# A nanobody interface on a Rhizobiaceae DUF6894 domain-containing protein

A glutamate on a helix marks this site on the target, a DUF6894 domain-containing protein from Rhizobiaceae. The starting nanobody reaches it with both CDR1 and CDR3, and these loops also extend to hydrophobic residues on the nearby strands.

Target sequence: MKRFYFHVRTTEGLEADYDGIAFAGIEAAQADAKASLFEMMADDLSAGRQTKYLGINITDSLGTILAVVDATAAIERLPKGS

Starting nanobody: EVQLVESGGGLVQPGGSLTLSCAASGFISSLSVLAWYRQAPGKKRELVAAIKGEGDIKYMDSVKGRFTISRDNAKNSVYLQMNSLRAEDTAVYYCARYFEGLTDDVSWGQGTLVTVSS

Predicted structure:
């Protein structure tokens, strides 16, 4: 298990993650970040708000960017016809 | 939006045990905090226990050592094992999902009543 930090990019700035979350690897962390971003965007839409969430930067404890998930990528990965 | 359905509440004597369950519909990510809150009559709703990811766990002081929160990602469920119950634990228990530090939005279940009485 390795600890990953999920910093959320918003229209109002970056919301830093100081606690982190443990995952087996970066692929699992990216999948959960994408799902989380989708959930946060969906919450805004359900409340009648324009979503403020733009993406997530996944870093190690030193702040090194290991992966980036963008809001458009989270939406585009929905299967067509399903 | 996620829907949360609690179960497992009931009437129990002091010193007894109950297990509360919360089933989530829809998708729940590891970044979600899943939590149990409780509200006694005339009191504010208070955090009982929370879990983020696979083991980032927090308890209120009065339940430490008596209550255990756990999460089953395969079943999209969170549980609260309550042991050594006291009259002061009587409340409606609510399951909650939120994203800590990111929004004020909280998804709530409808609650399950726990009554601890002789």
């Amino acid at each position: 298990m390795k600890r990953f930090y999920f910093h959320v990019r918003t229209t109002e700035g970056l919301e830093a993650d100081y606690d982190g979350i443990a995952f087996a690897g970066i692929e699992a962390a990216q999948a959960d970040a994408k799902a989380s971003l989708f959930e946060m965007m969906a919450d805004d839409l359900s409340a009648g708000r324009q979503t403020k969430y733009l993406g997530i930067n996944i870093t190690d404890s030193l702040g090194t960017i290991l992966a980036v998930v963008d809001a458009t990528a989270a939406i585009e990965r929905l299967p067509k016809g399903s | 939006e996620v829907q949360l359905v609690e179960s497992g509440g009931g009437l129990v004597q002091p010193g007894g045990s109950l297990t509360l369950s919360c089933a989530a519909s829809g998708f729940i990510s590891s970044l979600s905090v899943l939590a149990w809150y409780r509200q006694a009559p005339g009191k504010k709703r208070e955090l009982v226990a929370a879990i983020k990811g696979e083991g980032d766990i927090k308890y209120m002081d009065s339940v430490k050592g008596r209550f255990t929160i756990s999460r089953d990602n395969a079943k999209n469920s969170v549980y609260l094992q309550m042991n050594s119950l006291r009259a002061e634990d009587t409340a409606v228990y609510y399951c909650a999902r939120y994203f800590e530090g990111l929004t004020d939005d909280v998804s709530w279940g409808q609650g399950t009543l726990v009554t601890v009485s002789s």

All structures and outcomes described here are computed, and none is measured. Numbering runs sequentially along each chain and follows no antibody scheme. Each step edits the incumbent, meaning the best design so far, and is compared with it.

## CDR2 and CDR3

Step 1 makes Gly53Ser in CDR2, and with it in place, predicted binding is weaker than for the incumbent. Binder Gly53 only grazes target Ile21, and the variant cannot be placed reliably on the target. The loop may need glycine's small size or backbone freedom, although so slight a contact does not explain the loss.

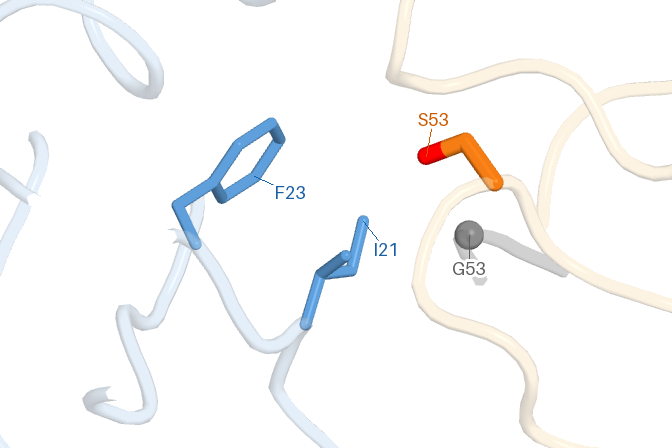
Gly53Ser laid onto the earlier pose near target Ile21 and Phe23, with the old side chain gray, the new one orange and target residues blue. Each close-up shows one of several predicted models, with close polar atoms joined by dashes; the text goes by what most predictions agree on, which may be fewer bonds.

After Phe99Ala and Leu102Met in step 2, the binder is expected to bind more loosely. In the incumbent's CDR3, Phe99 rests against target Glu39 and Met40, while Leu102 meets target Val8 and Glu15 and makes a backbone hydrogen bond to Tyr53. The variant's placement is uncertain. Removing the ring plausibly costs packing, but the edits cannot be judged separately.

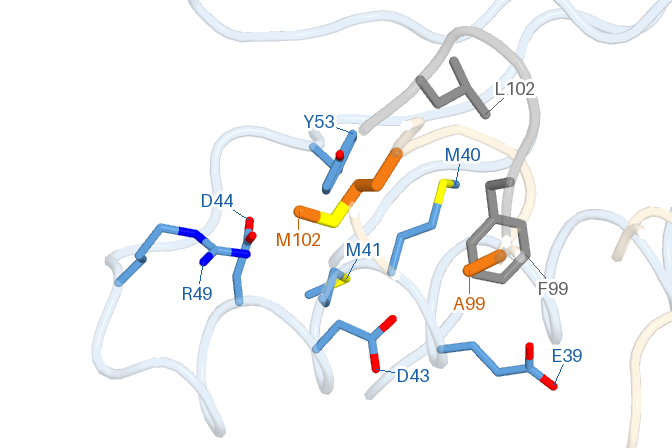
Phe99Ala and Leu102Met laid onto the earlier pose, with target Glu39, Met40, Asp43 and Tyr53.

In step 3, predicted affinity after Arg97Tyr stands below that of the incumbent. Binder Arg97 forms salt bridges with Glu39 and Asp43 on the target helix. Tyrosine yields no dependable pose, probably because a neutral ring cannot offset the charge of this acidic patch.

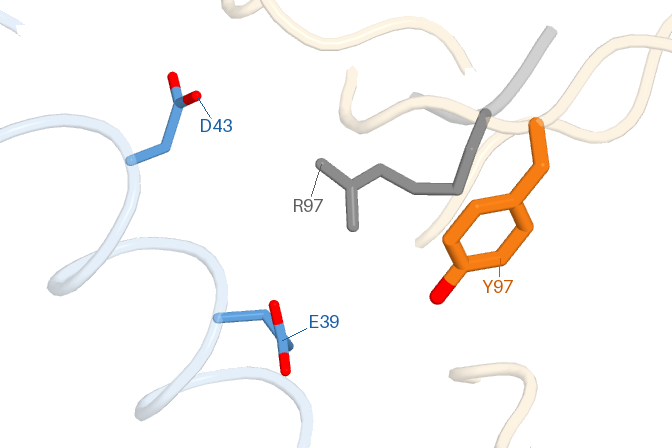
Arg97Tyr beside target Glu39 and Asp43.

The Thr103Trp edit of step 4 compromises modelled affinity. Binder Thr103 lies at the edge of the interface, in light contact with target Tyr53. An indole could in principle stack on that ring, but no settled arrangement emerges, and its bulk may be hard to accommodate.

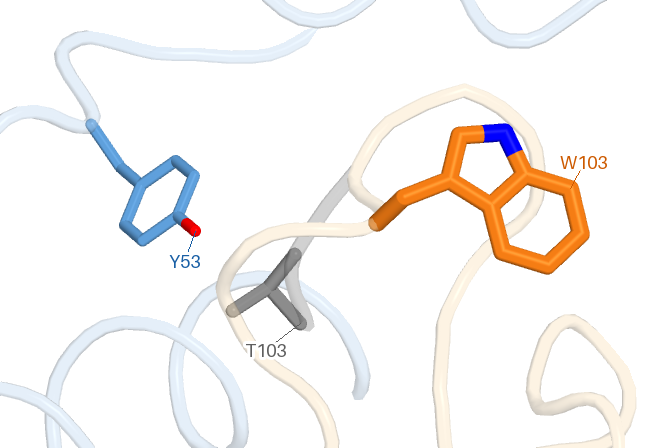
Thr103Trp beside target Tyr53.

Computed affinity following Gly101Leu, in step 5, turns out lower. Binder Gly101 just brushes target Glu15, and the leucine's contacts cannot be assigned. A branched, wholly nonpolar side chain may be a poor neighbor for that carboxylate. The starting design remains the incumbent.

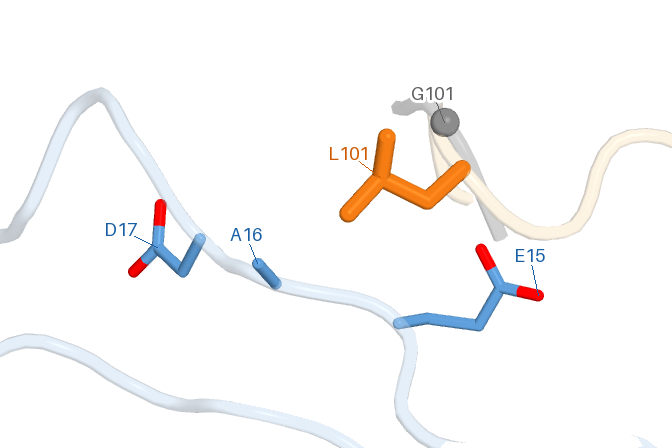
Gly101Leu with target Glu15, Ala16 and Asp17.

## CDR1 and CDR3 across helix and strands

In the Leu31Ile variant of step 6, predicted recognition of the target is poorer. Leu31 of CDR1 sits among target Phe6 and Ile21 on the strands and Ser36 on the helix. The variant has no reliable pose. Isoleucine is similarly hydrophobic but branches next to the backbone, which suggests that shape matters here.

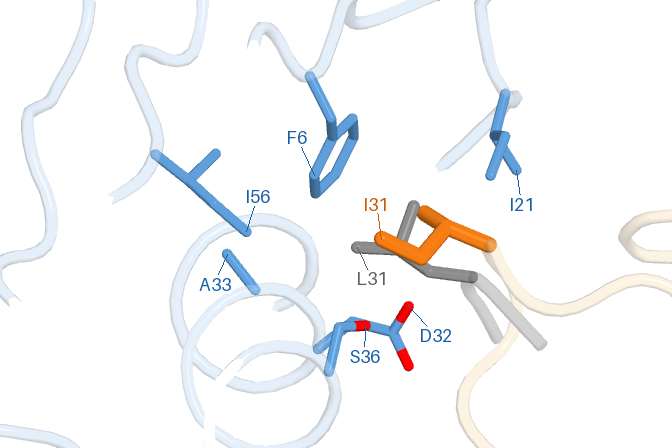
Leu31Ile among target Phe6, Ile21, Ser36 and Ile56.

With Leu102Ile in place in step 7, modelled binding is weaker than for the incumbent. Leucine's packing against target Val8 and Glu15 has no trustworthy counterpart in the variant. Moving the branch toward the backbone may spoil that fit or disturb the hydrogen bond to target Tyr53.

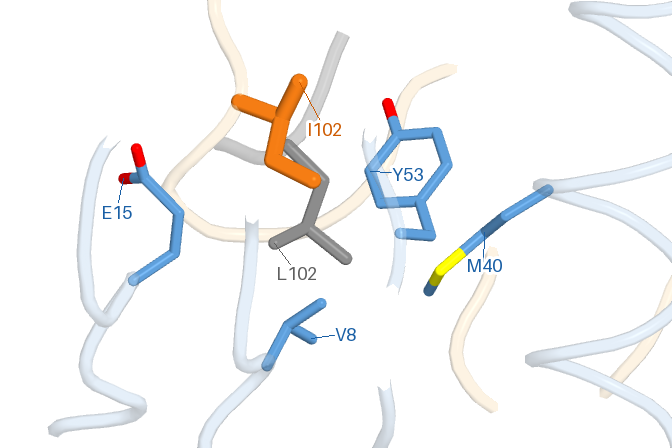
Leu102Ile with target Val8, Glu15, Met40 and Tyr53.

After Leu31Asn in step 8, the nanobody is predicted to bind more loosely. Its position on the target is unresolved. A short polar amide is costly to bury without hydrogen-bond partners, and it probably cannot replace leucine against target Phe6 and Ile21.

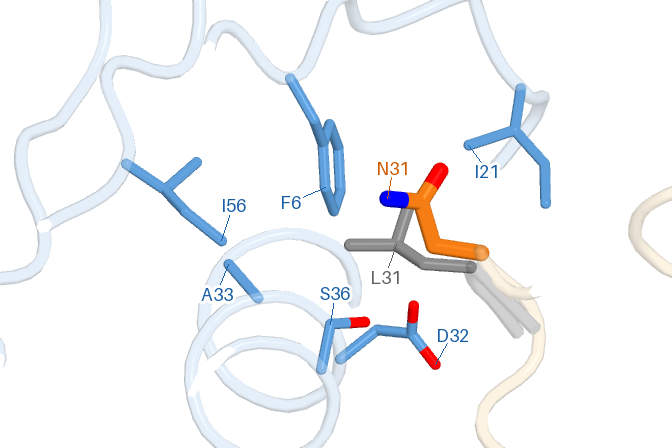
Leu31Asn among target Phe6, Ile21, Ser36 and Ile56.

Step 9 pairs Ser29His with Leu102Tyr, and computed affinity stands below the incumbent's. Binder Ser29 lies against target Ala35 and Ser36, hydrogen-bonding to Ser36 and making a backbone hydrogen bond to Glu39. No convincing complex forms. Either new ring could crowd its surroundings, histidine at the helix or tyrosine near target Val8.

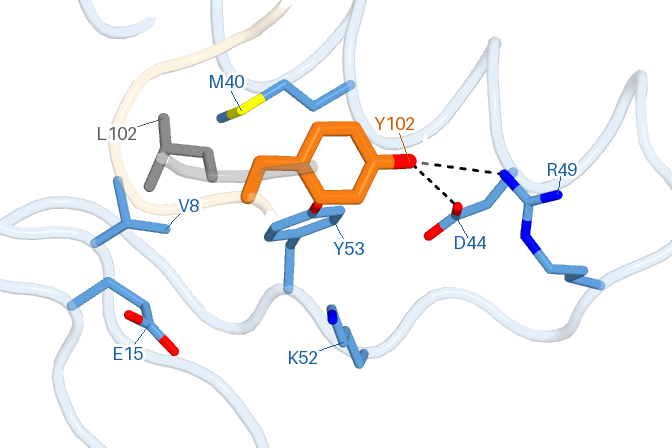
Leu102Tyr with target Val8, Glu15, Met40 and Tyr53.

The Ser30Pro edit of step 10 reduces predicted affinity. Binder Ser30 touches target Phe23 and hydrogen-bonds to target Asp32, whereas the proline's contacts are undetermined. Proline lacks both the hydroxyl and the backbone NH and also restricts the loop, any of which could matter.

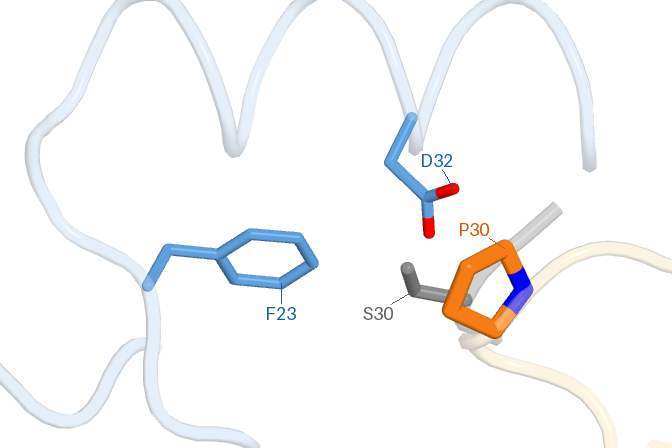
Ser30Pro beside target Phe23 and Asp32.

Modelled affinity following Leu31Met, in step 11, turns out higher. Methionine keeps leucine's contacts with target Phe6, Ile21 and Ser36 and also reaches target Ile56. Its longer, unbranched, nonpolar chain appears to extend farther into the pocket, a reading consistent with the losses for isoleucine and asparagine. This variant becomes the incumbent.

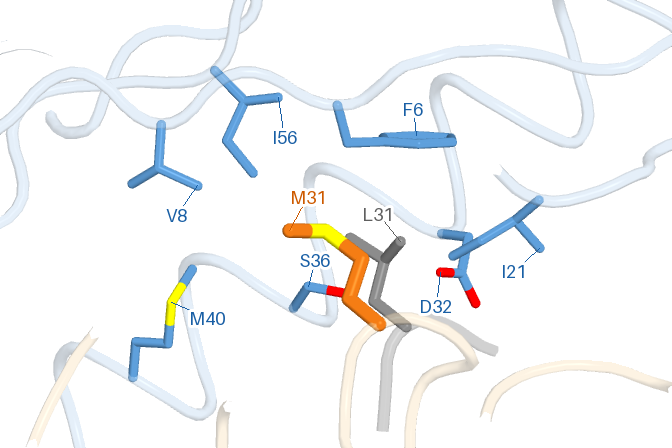
Leu31Met among target Phe6, Ile21, Ser36, Met40 and Ile56.

In step 12, the variant carrying Met31Leu and Gly101Ala shows far poorer predicted recognition. It cannot be positioned with confidence. Returning to leucine presumably gives up the contact with target Ile56. Alanine near target Glu15 may add to the loss, but it is not tested alone.

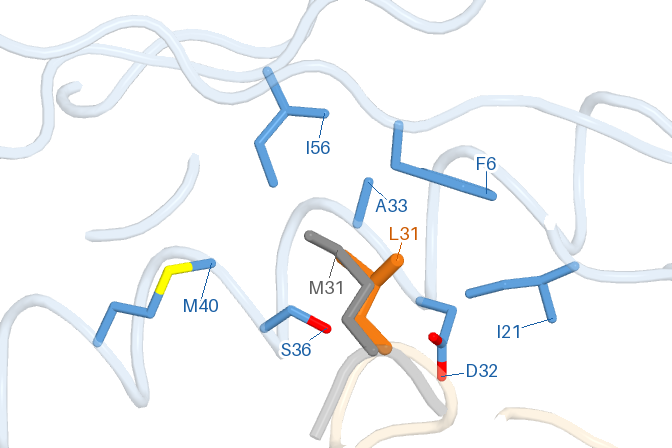
Met31Leu among target Phe6, Ile21, Ser36 and Ile56.

With Ile28Met and Leu102Val in place in step 13, computed binding is far weaker than for the incumbent. Binder Ile28 only skims target Glu39. Binder Leu102 still meets target Val8 and Glu15, with its backbone hydrogen bond now going to target Lys52. The new contacts are unknown, and although shortening the well-packed leucine is the likelier cause, this pair cannot establish it.

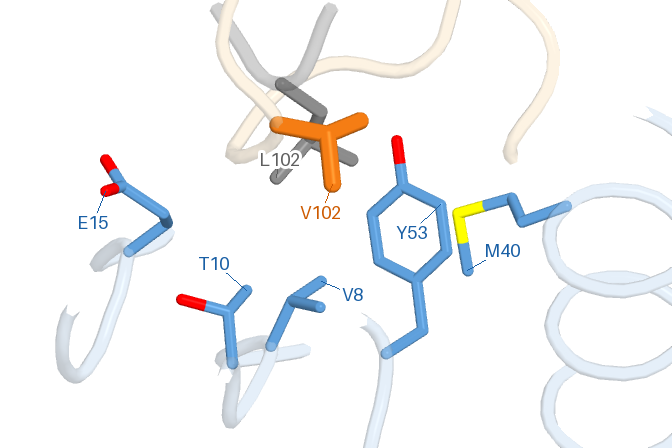
Leu102Val with target Val8, Thr10, Glu15, Met40 and Tyr53.

## The pocket and its surroundings

After Met31Gln and Lys52Met in step 14, the binder is expected to bind much more loosely. Both original residues contact target Ile21, and the variant finds no clear pose. Glutamine has roughly methionine's length but brings an amide to a hydrophobic pocket, while the CDR2 edit removes a positive charge facing an acidic target. Either could be responsible.

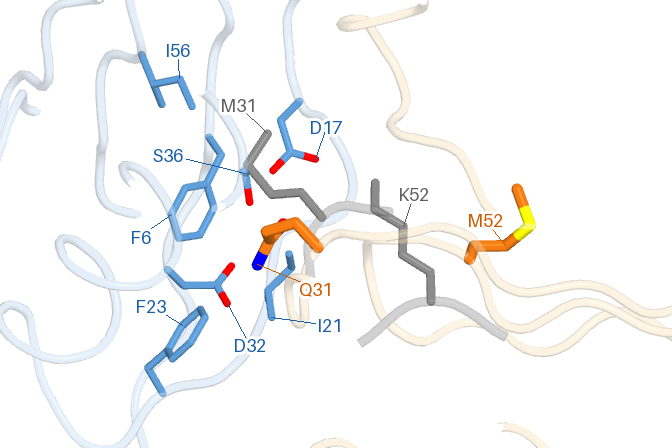
Met31Gln and Lys52Met laid onto the earlier pose, with target Phe6, Asp17, Ile21 and Ile56.

Predicted affinity after Phe99Tyr and Asp104Thr, in step 15, stands below that of the incumbent. Binder Phe99 lies against target Glu39 and Met40, whereas binder Asp104 has no steady partner. The added hydroxyl may be awkward to bury, or threonine may alter the loop. Without a reliable pose, the cause stays open.

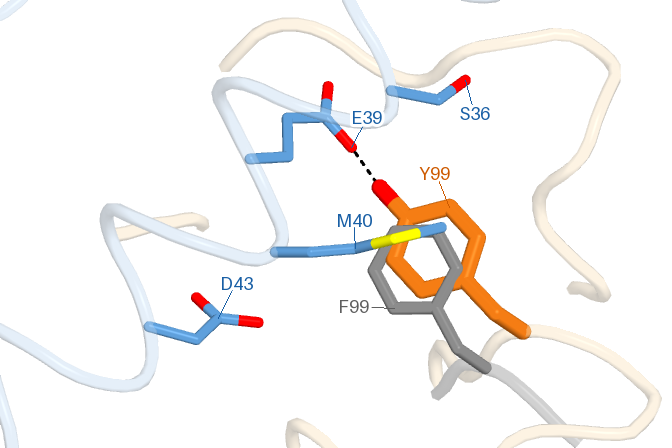
Phe99Tyr with target Ser36, Glu39, Met40 and Asp43.

The Ser29Tyr edit of step 16 severely compromises modelled affinity. In the incumbent, Ser29 fits against target Ala35 and Ser36 and hydrogen-bonds to Ser36 and Glu39. The variant's placement is doubtful. A large ring probably cannot fit so close to the helix or put its hydroxyl where serine does.

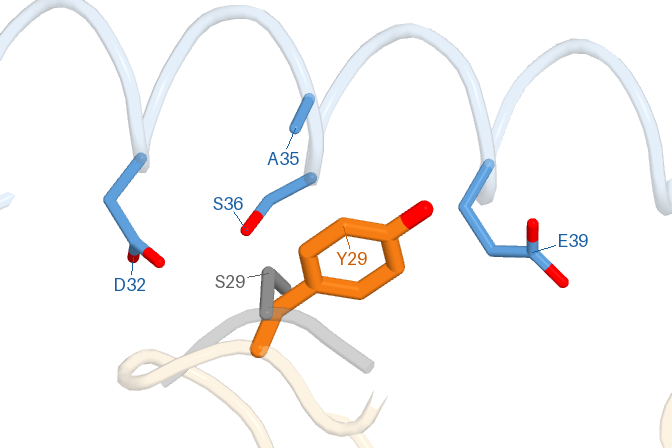
Ser29Tyr with target Asp32, Ala35, Ser36 and Glu39.

Computed affinity following Leu102Val alone, in step 17, turns out far lower. Again no firm pose emerges, and valine may be too short, and branched too near the backbone, to meet target Val8 and Glu15. This edit is therefore enough for a large loss like that of step 13, while the effect of Ile28Met remains unknown.

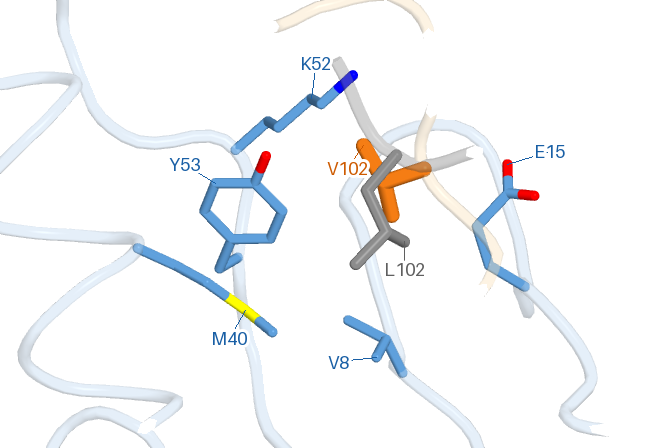
Leu102Val with target Val8, Glu15, Met40, Lys52 and Tyr53.

In step 18, the variant carrying Lys52Arg and Gly101Gln shows far better predicted recognition. Binder Arg52 keeps lysine's packing against target Ile21 and adds a salt bridge to target Asp17. Where glycine hardly reached the target, Gln101 lies against Val8 and Glu15 and hydrogen-bonds to the backbone of Phe6. Its amide may supply the polar interaction that leucine could not in step 5.

Elsewhere, binder Met31 gains contact with target Ala33 and a backbone hydrogen bond to target Asp32. Binder Ser32 regains the hydrogen bond to target Glu39 seen at the start, and binder Leu102 loses its backbone hydrogen bond to target Lys52. Both edits are kept, and neither can be credited alone.

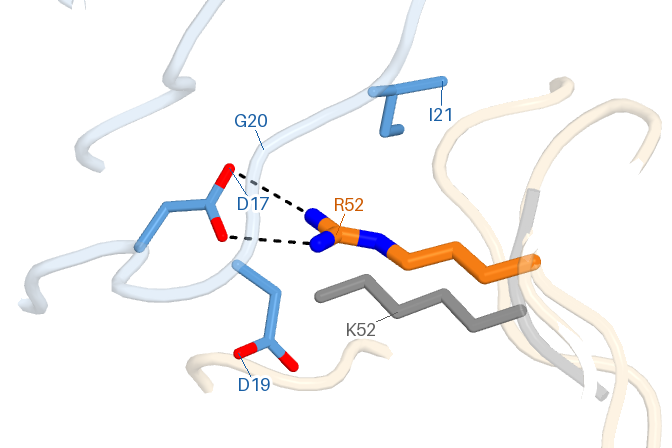
Lys52Arg with target Asp17, Asp19, Gly20 and Ile21.

## The whole interface

The best design carries Leu31Met, Lys52Arg and Gly101Gln. Its predicted binding is far better than that of the starting nanobody, and its interface is modelled with moderate confidence.

Final nanobody: EVQLVESGGGLVQPGGSLTLSCAASGFISSMSVLAWYRQAPGKKRELVAAIRGEGDIKYMDSVKGRFTISRDNAKNSVYLQMNSLRAEDTAVYYCARYFEQLTDDVSWGQGTLVTVSS

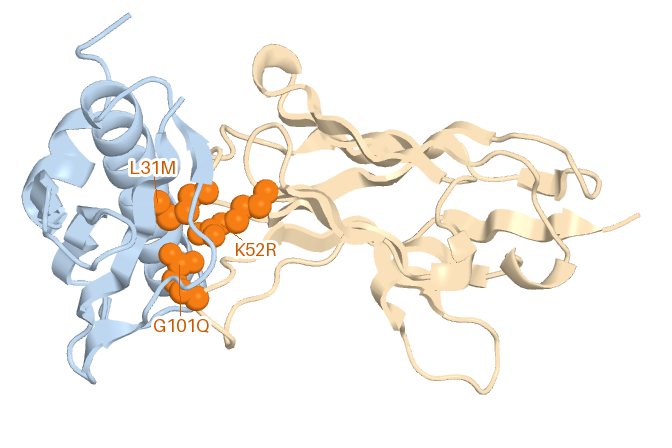
The final complex, with the target pale blue, the binder pale orange and the side chains from Leu31Met, Lys52Arg and Gly101Gln as orange spheres.

In CDR1, the predictions favor a long, flexible, nonpolar side chain at position 31, where methionine reaches target Phe6, Ile21 and Ile56. Beside it they favor small hydrogen-bonding residues, with binder Ser29, Ser30 and Ser32 following the target helix along Asp32, Ser36 and Glu39.

Opposite the acidic patches, the favored design places arginine: binder Arg97 pairs with target Glu39 and Asp43, and binder Arg52 with target Asp17. In CDR3, it keeps Phe99 against the helix and Leu102 against target Glu15, Met40 and Tyr53, while Gln101 offers an amide to the strand backbone. Support for Arg52 and Gln101 applies to them as a pair. Binder Asp56, Asp104 and Asp105 form salt bridges with target Arg3, Lys52 and Arg49 respectively, though no step isolates their value. Like charges remain close where binder Glu100 faces target Asp19 and binder Asp105 faces target Asp43 and Asp44, and relieving them is untested.

The predictions disfavor branching next to the backbone at binder positions 31 and 102, a short polar residue at 31, an aromatic ring at 29, proline at 30 and tyrosine in place of Arg97. Serine at 53, leucine at 101 and tryptophan at 103 also fare worse. Overall, they favor side chains that preserve the existing contacts while reaching a further, chemically matched partner on the target.